Student: The target is a bacterial DUF952 domain-containing protein: MLIYKILRRPEWDALCAAGETAGAPVDLADGFIHFSTAAQVVETAAKHFATESDLVLVAVAIEPLGADLKWEVSRGGALFPHLYRRLRRADVVWDTALPLGLCGHIFPEALL

The starting nanobody is: EVQLVESGGGLVQPGGSLTLSCAASGFTFTEYIDAWYRQAPGKKRELVAGILDESHIQYMDSVKGRFTISRDNAKNSVYLQMNSLRAEDTAVYYCARQDLSVPSGGPGLHWGQGTLVTVSS

Structure prediction before any mutation:
Amino acid sequence: MLIYKILRRPEWDALCAAGETAGAPVDLADGFIHFSTAAQVVETAAKHFATESDLVLVAVAIEPLGADLKWEVSRGGALFPHLYRRLRRADVVWDTALPLGLCGHIFPEALL
Amino acid sequence: EVQLVESGGGLVQPGGSLTLSCAASGFTFTEYIDAWYRQAPGKKRELVAGILDESHIQYMDSVKGRFTISRDNAKNSVYLQMNSLRAEDTAVYYCARQDLSVPSGGPGLHWGQGTLVTVSS
């Protein structure tokens, strides 16, 4: 099963250069890396990245994450996947550009 | 139409046990979390336990070691075994199912109507 992180291009480049990241500024502030499910990621983009371009959609499998992945209540009373360690480049299953279109970001068809 | 129906609530003495059941129907998605939430009068609804699979089960701290969530995929049912019940466990318990795989314009979280658990002498 895949979970998704939306990164800004500089954040993605930093992950690739260092091999790992503690996350975006909000993740550092909260003490864990915020992820979204396939059902959550479109709304995450709309609420937190609405006018931003040059984003990267990053897919991570949950099975190798083990106990470091916790499902915690957040937006709307729903459970969201939170990673309680650094994200490694090796954890990434795939990445793709997440372009901003006229009616929001354009997600991969397979995710839809 | 999707539906979650809870059962098994009732009056029980402190230290007693109950099993809550939740029957799911009408769901078509294949990746989901089943959860139990509870709401005591005048309090916020809170997560009690959640299950994605046997390797991803979570409990709130105050119920760890006393409550066990389980799932029977063949019966499309989820259970909460509640042992060593205390007065503070008194609440309406809600079954919930959260869609993990299909982006939609609707809410990803579906609720049952609730079952009352009263822990009292």

Tutor: All structures and binding changes here are computed predictions, unconfirmed by measurement.

Student: Is Leu52Phe/Gln58Thr/Asp99Asn in the nanobody likely to hurt the interaction?

Tutor: No, it is predicted to help. In CDR2, Phe52 keeps leucine's contact with target Trp71 and also reaches target Met1 and Ile62. Thr58 trades packing against target Lys70 and Trp71 for a hydrogen bond to the Trp71 backbone, while binder His56 gains bonds to the backbone of target Ile62 and Gly66. Position 99 in CDR3 still only grazes the target. This becomes the parent.

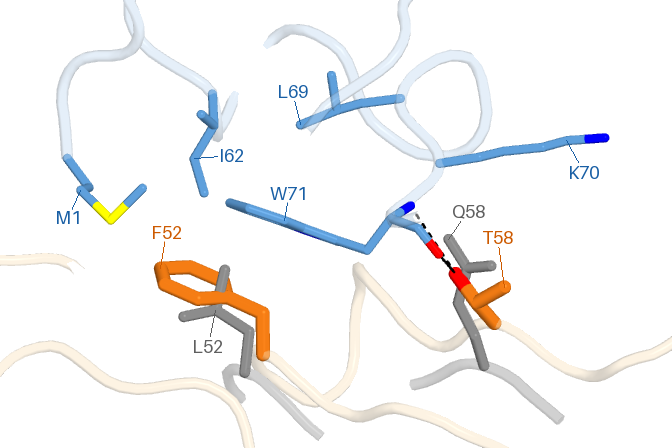
Leu52Phe/Gln58Thr near target Met1, Ile62 and Trp71, with old side chains gray, new ones orange and target residues blue. Each close-up shows one of several predicted models, with close polar atoms joined by dashes; some don't hold up in repeat predictions, and the text doesn't count them.

Student: Does Val102Ala/Ser104Thr show enhanced affinity over the parent?

Tutor: Yes, predicted affinity is enhanced, so it is carried forward. The contacts don't explain why: in CDR3, Ala102 keeps target Leu111 but loses Leu112, and position 104 makes no lasting contact either way.

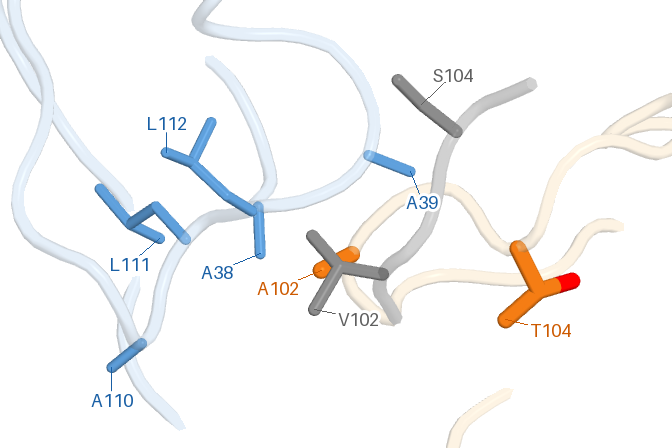
Val102Ala/Ser104Thr near target Leu111 and Leu112.

Student: Is Glu31Leu/Pro103Ile worse at binding than the parent?

Tutor: Yes, it is predicted to be far worse, and the parent stays. Position 31 in CDR1 still touches target Met1, and Ile103 rests on target Ala39, which proline only brushed. Proline's rigid ring may shape CDR3, but neither replacement is tested alone.

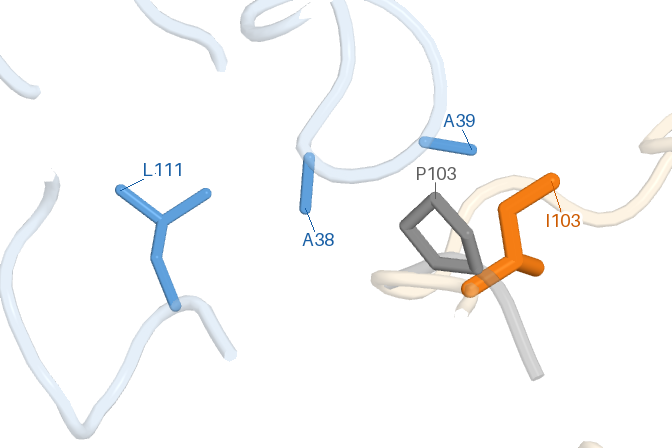
Pro103Ile near target Ala38, Ala39 and Leu111.

Student: Does Gly108Phe cost us anything in binding?

Tutor: No, it gains predicted binding. Glycine at this CDR3 position has no stable contact, whereas phenylalanine lies against target Ala39, Gln40 and Ala78. This lone replacement earns the credit, probably by burying more surface, and joins the parent.

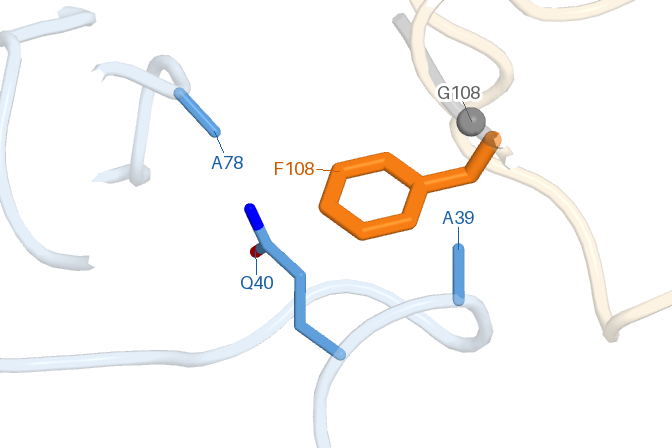
Gly108Phe near target Ala39, Gln40 and Ala78.

Student: Is binding better after Ile33Met/Leu100Val, or not?

Tutor: Not. It's predicted to be much worse. Met33 in CDR1 keeps target Trp71 and Leu79, but the shorter Val100 in CDR3 no longer reaches that tryptophan. Binder Phe52 loses it too, suggesting that the hydrophobic cluster around it loosens.

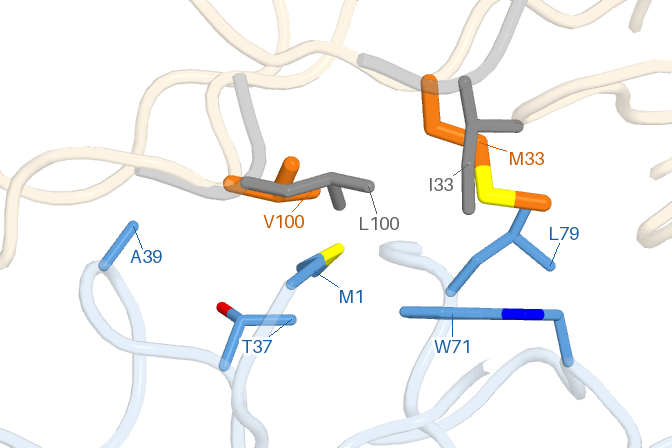
Ile33Met/Leu100Val near target Met1, Thr37, Trp71 and Leu79.

Student: Assume Thr58Phe/Pro103Glu is introduced. Is binding predicted to drop?

Tutor: Yes, it's predicted to drop sharply. Phe58 lies against target Trp71 and Leu79 but has no hydroxyl to keep threonine's hydrogen bond. Glu103 loses proline's contact with target Ala39, and binder Ser101 loses its backbone bond there. Either replacement could be responsible.

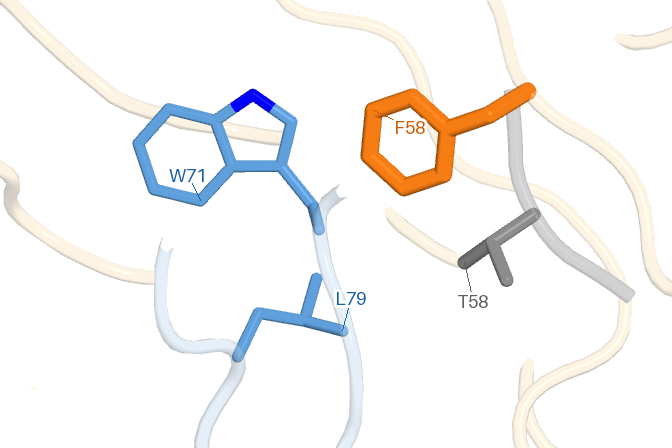
Thr58Phe near target Trp71 and Leu79.

Student: Is Glu31Phe/Ile33Val/Ala102Tyr likely to hurt the interaction?

Tutor: Yes, the predicted harm is severe. In the parent, these positions touch target Met1, Trp71, Leu79 and Leu111. The variant cannot be placed reliably on the target, so crowding by the new rings is only a guess.

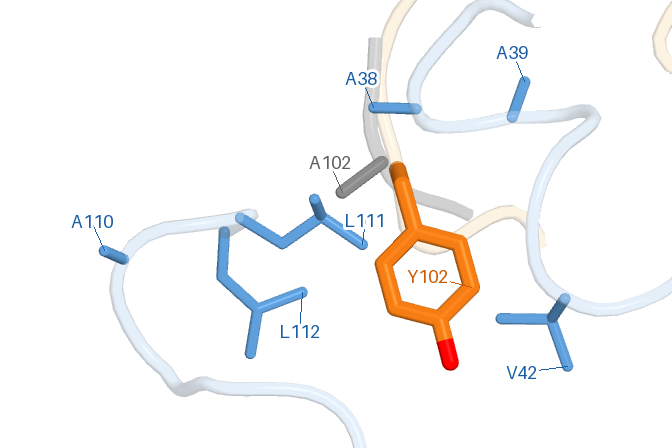
Ala102Tyr near target Ala38, Val42 and Leu111.

Student: Does Phe52Ile/Gln98Ala show enhanced affinity?

Tutor: No, predicted affinity is greatly diminished, and no trustworthy bound arrangement emerges. The parent's Gln98, in CDR3, sits against target Ala78 and Leu79 and hydrogen-bonds to the latter's backbone. Removing that amide along with the binder's Phe52 ring plausibly weakens separate anchors at once.

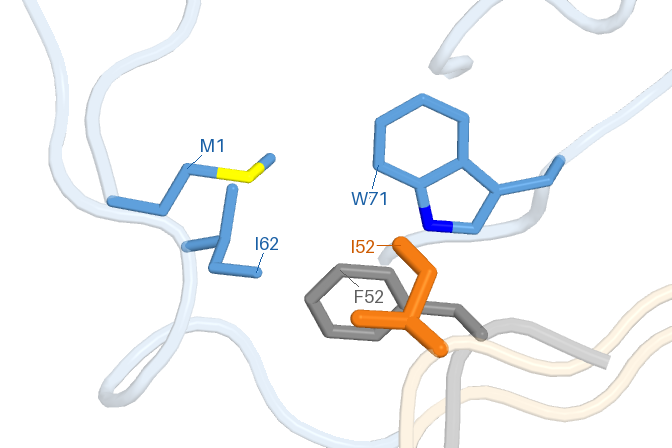
Phe52Ile near target Met1, Ile62 and Trp71.

Student: Is His56Asn/Phe108Asp worse at binding than the parent?

Tutor: Yes, far worse in the prediction. Asn56 in CDR2 loses histidine's bond to the backbone of target Gly66 and only skims target Trp71. Asp108 gives up the ring's packing and scarcely meets target Ala39. Both side chains may be too short and polar here.

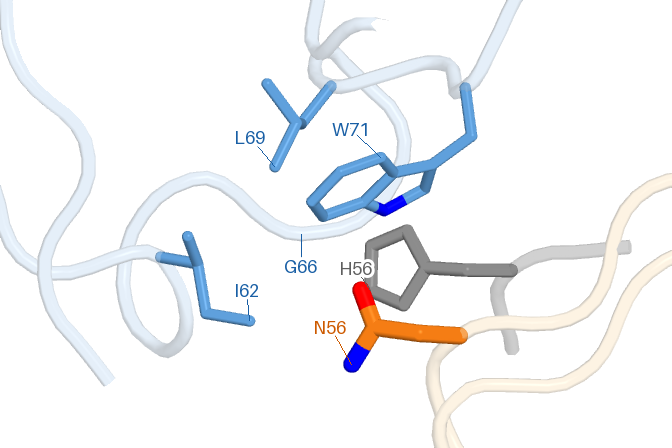
His56Asn near target Ile62, Gly66 and Trp71.

Student: Does Ala102Arg/Phe108Asp cost us anything?

Tutor: Yes, some predicted binding is lost. Arg102 keeps target Leu111 and adds a hydrogen bond to the backbone of target Leu112, but Asp108 again surrenders the packing on target Ala39, Gln40 and Ala78. The new bond apparently cannot make up for that.

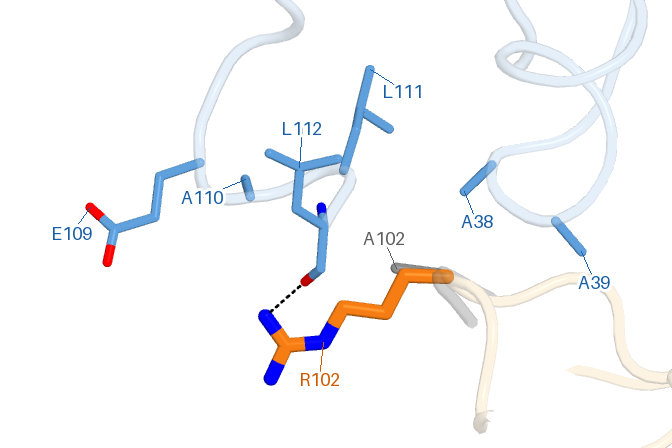
Ala102Arg near target Glu109, Leu111 and Leu112.

Student: Is binding better after Ile33Val/Ser101Gly, or not?

Tutor: Not. It's computed to be worse. Val33 still meets target Trp71 and Leu79, and Gly101 keeps the backbone bond to target Ala39, but binder Ala102 slips off target Leu111. A smaller side chain at 33 or a floppier CDR3 could account for the decline.

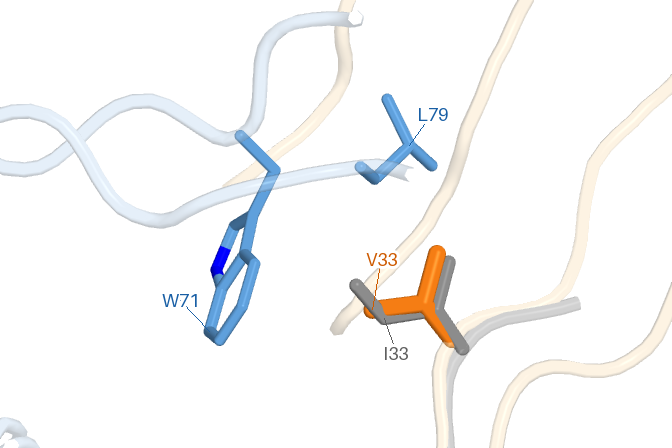
Ile33Val near target Trp71 and Leu79.

Student: Assume Glu31Phe/His56Tyr is introduced. Is binding predicted to drop?

Tutor: Yes, it's predicted to drop steeply. Phe31 still touches target Met1, while Tyr56 adds a bond to the backbone of target Ile62 and packing on target Gly66 and Leu69. However, binder Phe52 loses target Trp71, and binder Ala102 shifts from target Leu111 to Leu112. The added bulk may displace its neighbours.

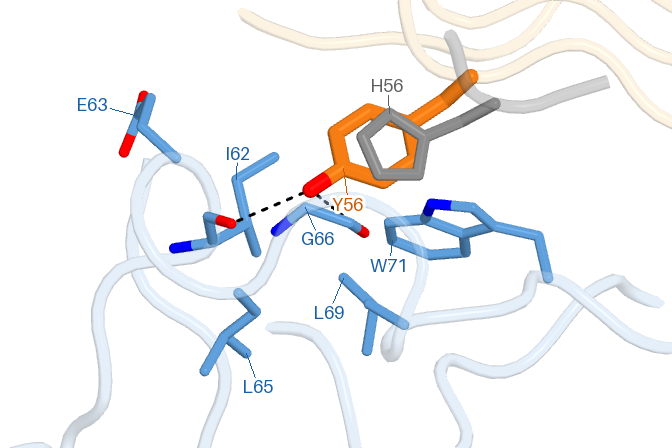
His56Tyr near target Ile62, Gly66, Leu69 and Trp71.

Student: Is Phe52Leu likely to hurt the interaction?

Tutor: Yes, it is expected to hurt. Leucine keeps target Trp71 but falls short of target Met1 and Ile62. This reversal isolates the benefit of phenylalanine, which probably comes from spanning that whole hydrophobic patch.

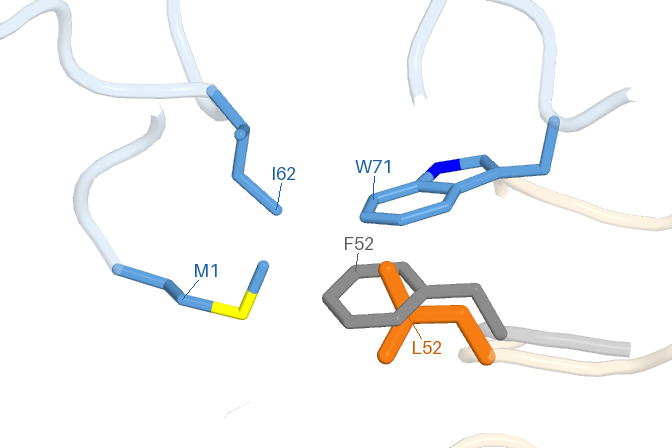
Phe52Leu near target Met1, Ile62 and Trp71.

Student: Does Ala35Val/Phe52Val show enhanced affinity?

Tutor: No, modelled affinity is much diminished. Val35 in CDR1 meets target Leu79 more fully than alanine does, but Val52 loses target Met1 and Ile62, and binder Phe108 loses target Ala39 and Gln40. This fits a need for the ring at 52, though Val35 may share the blame.

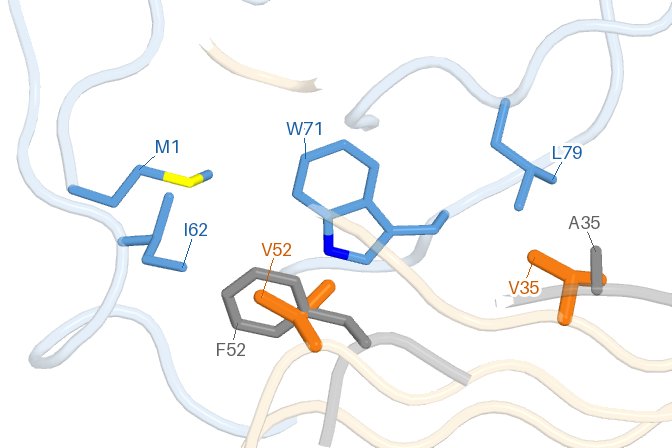
Ala35Val/Phe52Val near target Met1, Ile62, Trp71 and Leu79.

Student: Is Ala102Val/Gly105Ser worse at binding than the parent?

Tutor: No, it is predicted to be better, and it becomes the parent. Val102 touches target Leu111 as alanine does, and position 105 in CDR3 has no persistent contact before or after. Binder Leu109 gains target Ala78, while binder Ser101 loses its backbone bond to target Ala39. These shifts don't clearly explain the gain.

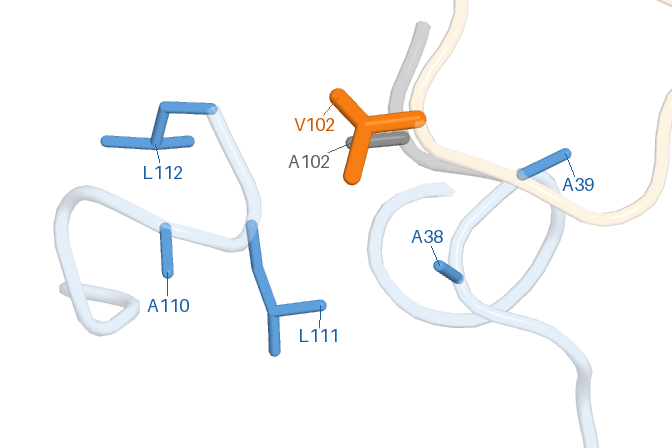
Ala102Val near target Ala39, Leu111 and Leu112.

Student: Does Thr58Tyr/Leu100Asn/Val102Gln cost us anything?

Tutor: Yes, a great deal of predicted binding is lost, and the variant's placement is uncertain. The parent's Thr58 now only brushes the target, but its Leu100 nestles against target Met1, Thr37 and Trp71, and its Val102 against target Leu111. Polar amides may suit those largely nonpolar surfaces poorly, though the bulky Tyr58 could also contribute.

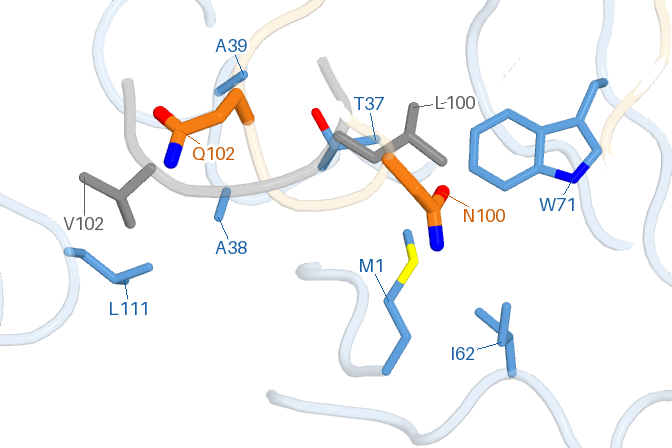
Leu100Asn/Val102Gln laid onto the parent's pose, near target Met1, Thr37, Trp71 and Leu111.

Student: Which design is best overall?

Tutor: The one carrying Leu52Phe/Gln58Thr/Asp99Asn/Ser104Thr/Gly105Ser/Gly108Phe. It is predicted to bind far better than the start, with a confidently modelled interface: EVQLVESGGGLVQPGGSLTLSCAASGFTFTEYIDAWYRQAPGKKRELVAGIFDESHITYMDSVKGRFTISRDNAKNSVYLQMNSLRAEDTAVYYCARQNLSVPTSGPFLHWGQGTLVTVSS

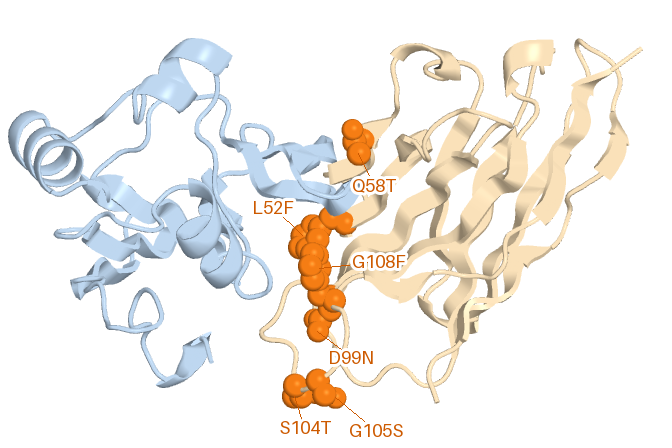
The final complex, with the target pale blue, the binder pale orange and side chains that differ from the start as orange spheres.

Student: What does this target want from a binder?

Tutor: The predictions favor hydrophobic cover over target Met1, Ile62, Trp71 and Leu79, supplied by binder Ile33, Leu47, Phe52 and Leu100. Phenylalanines at binder positions 52 and 108 have the clearest support, the latter covering target Ala39, Gln40 and Ala78. Binder Tyr37, His56 and Gln98 add hydrogen bonds to the target's backbone, while the binder's compact Val102 and Pro103 meet target Leu111 and Ala39.

The predictions disfavor smaller aliphatic residues at binder position 52. With less certainty, since the replacements come in combinations, they also argue against aspartate at 108, shorter or polar residues at 100, large hydrophobic ones at 31, aromatics at 58, and replacing the binder's Ile33, His56, Gln98 or Pro103.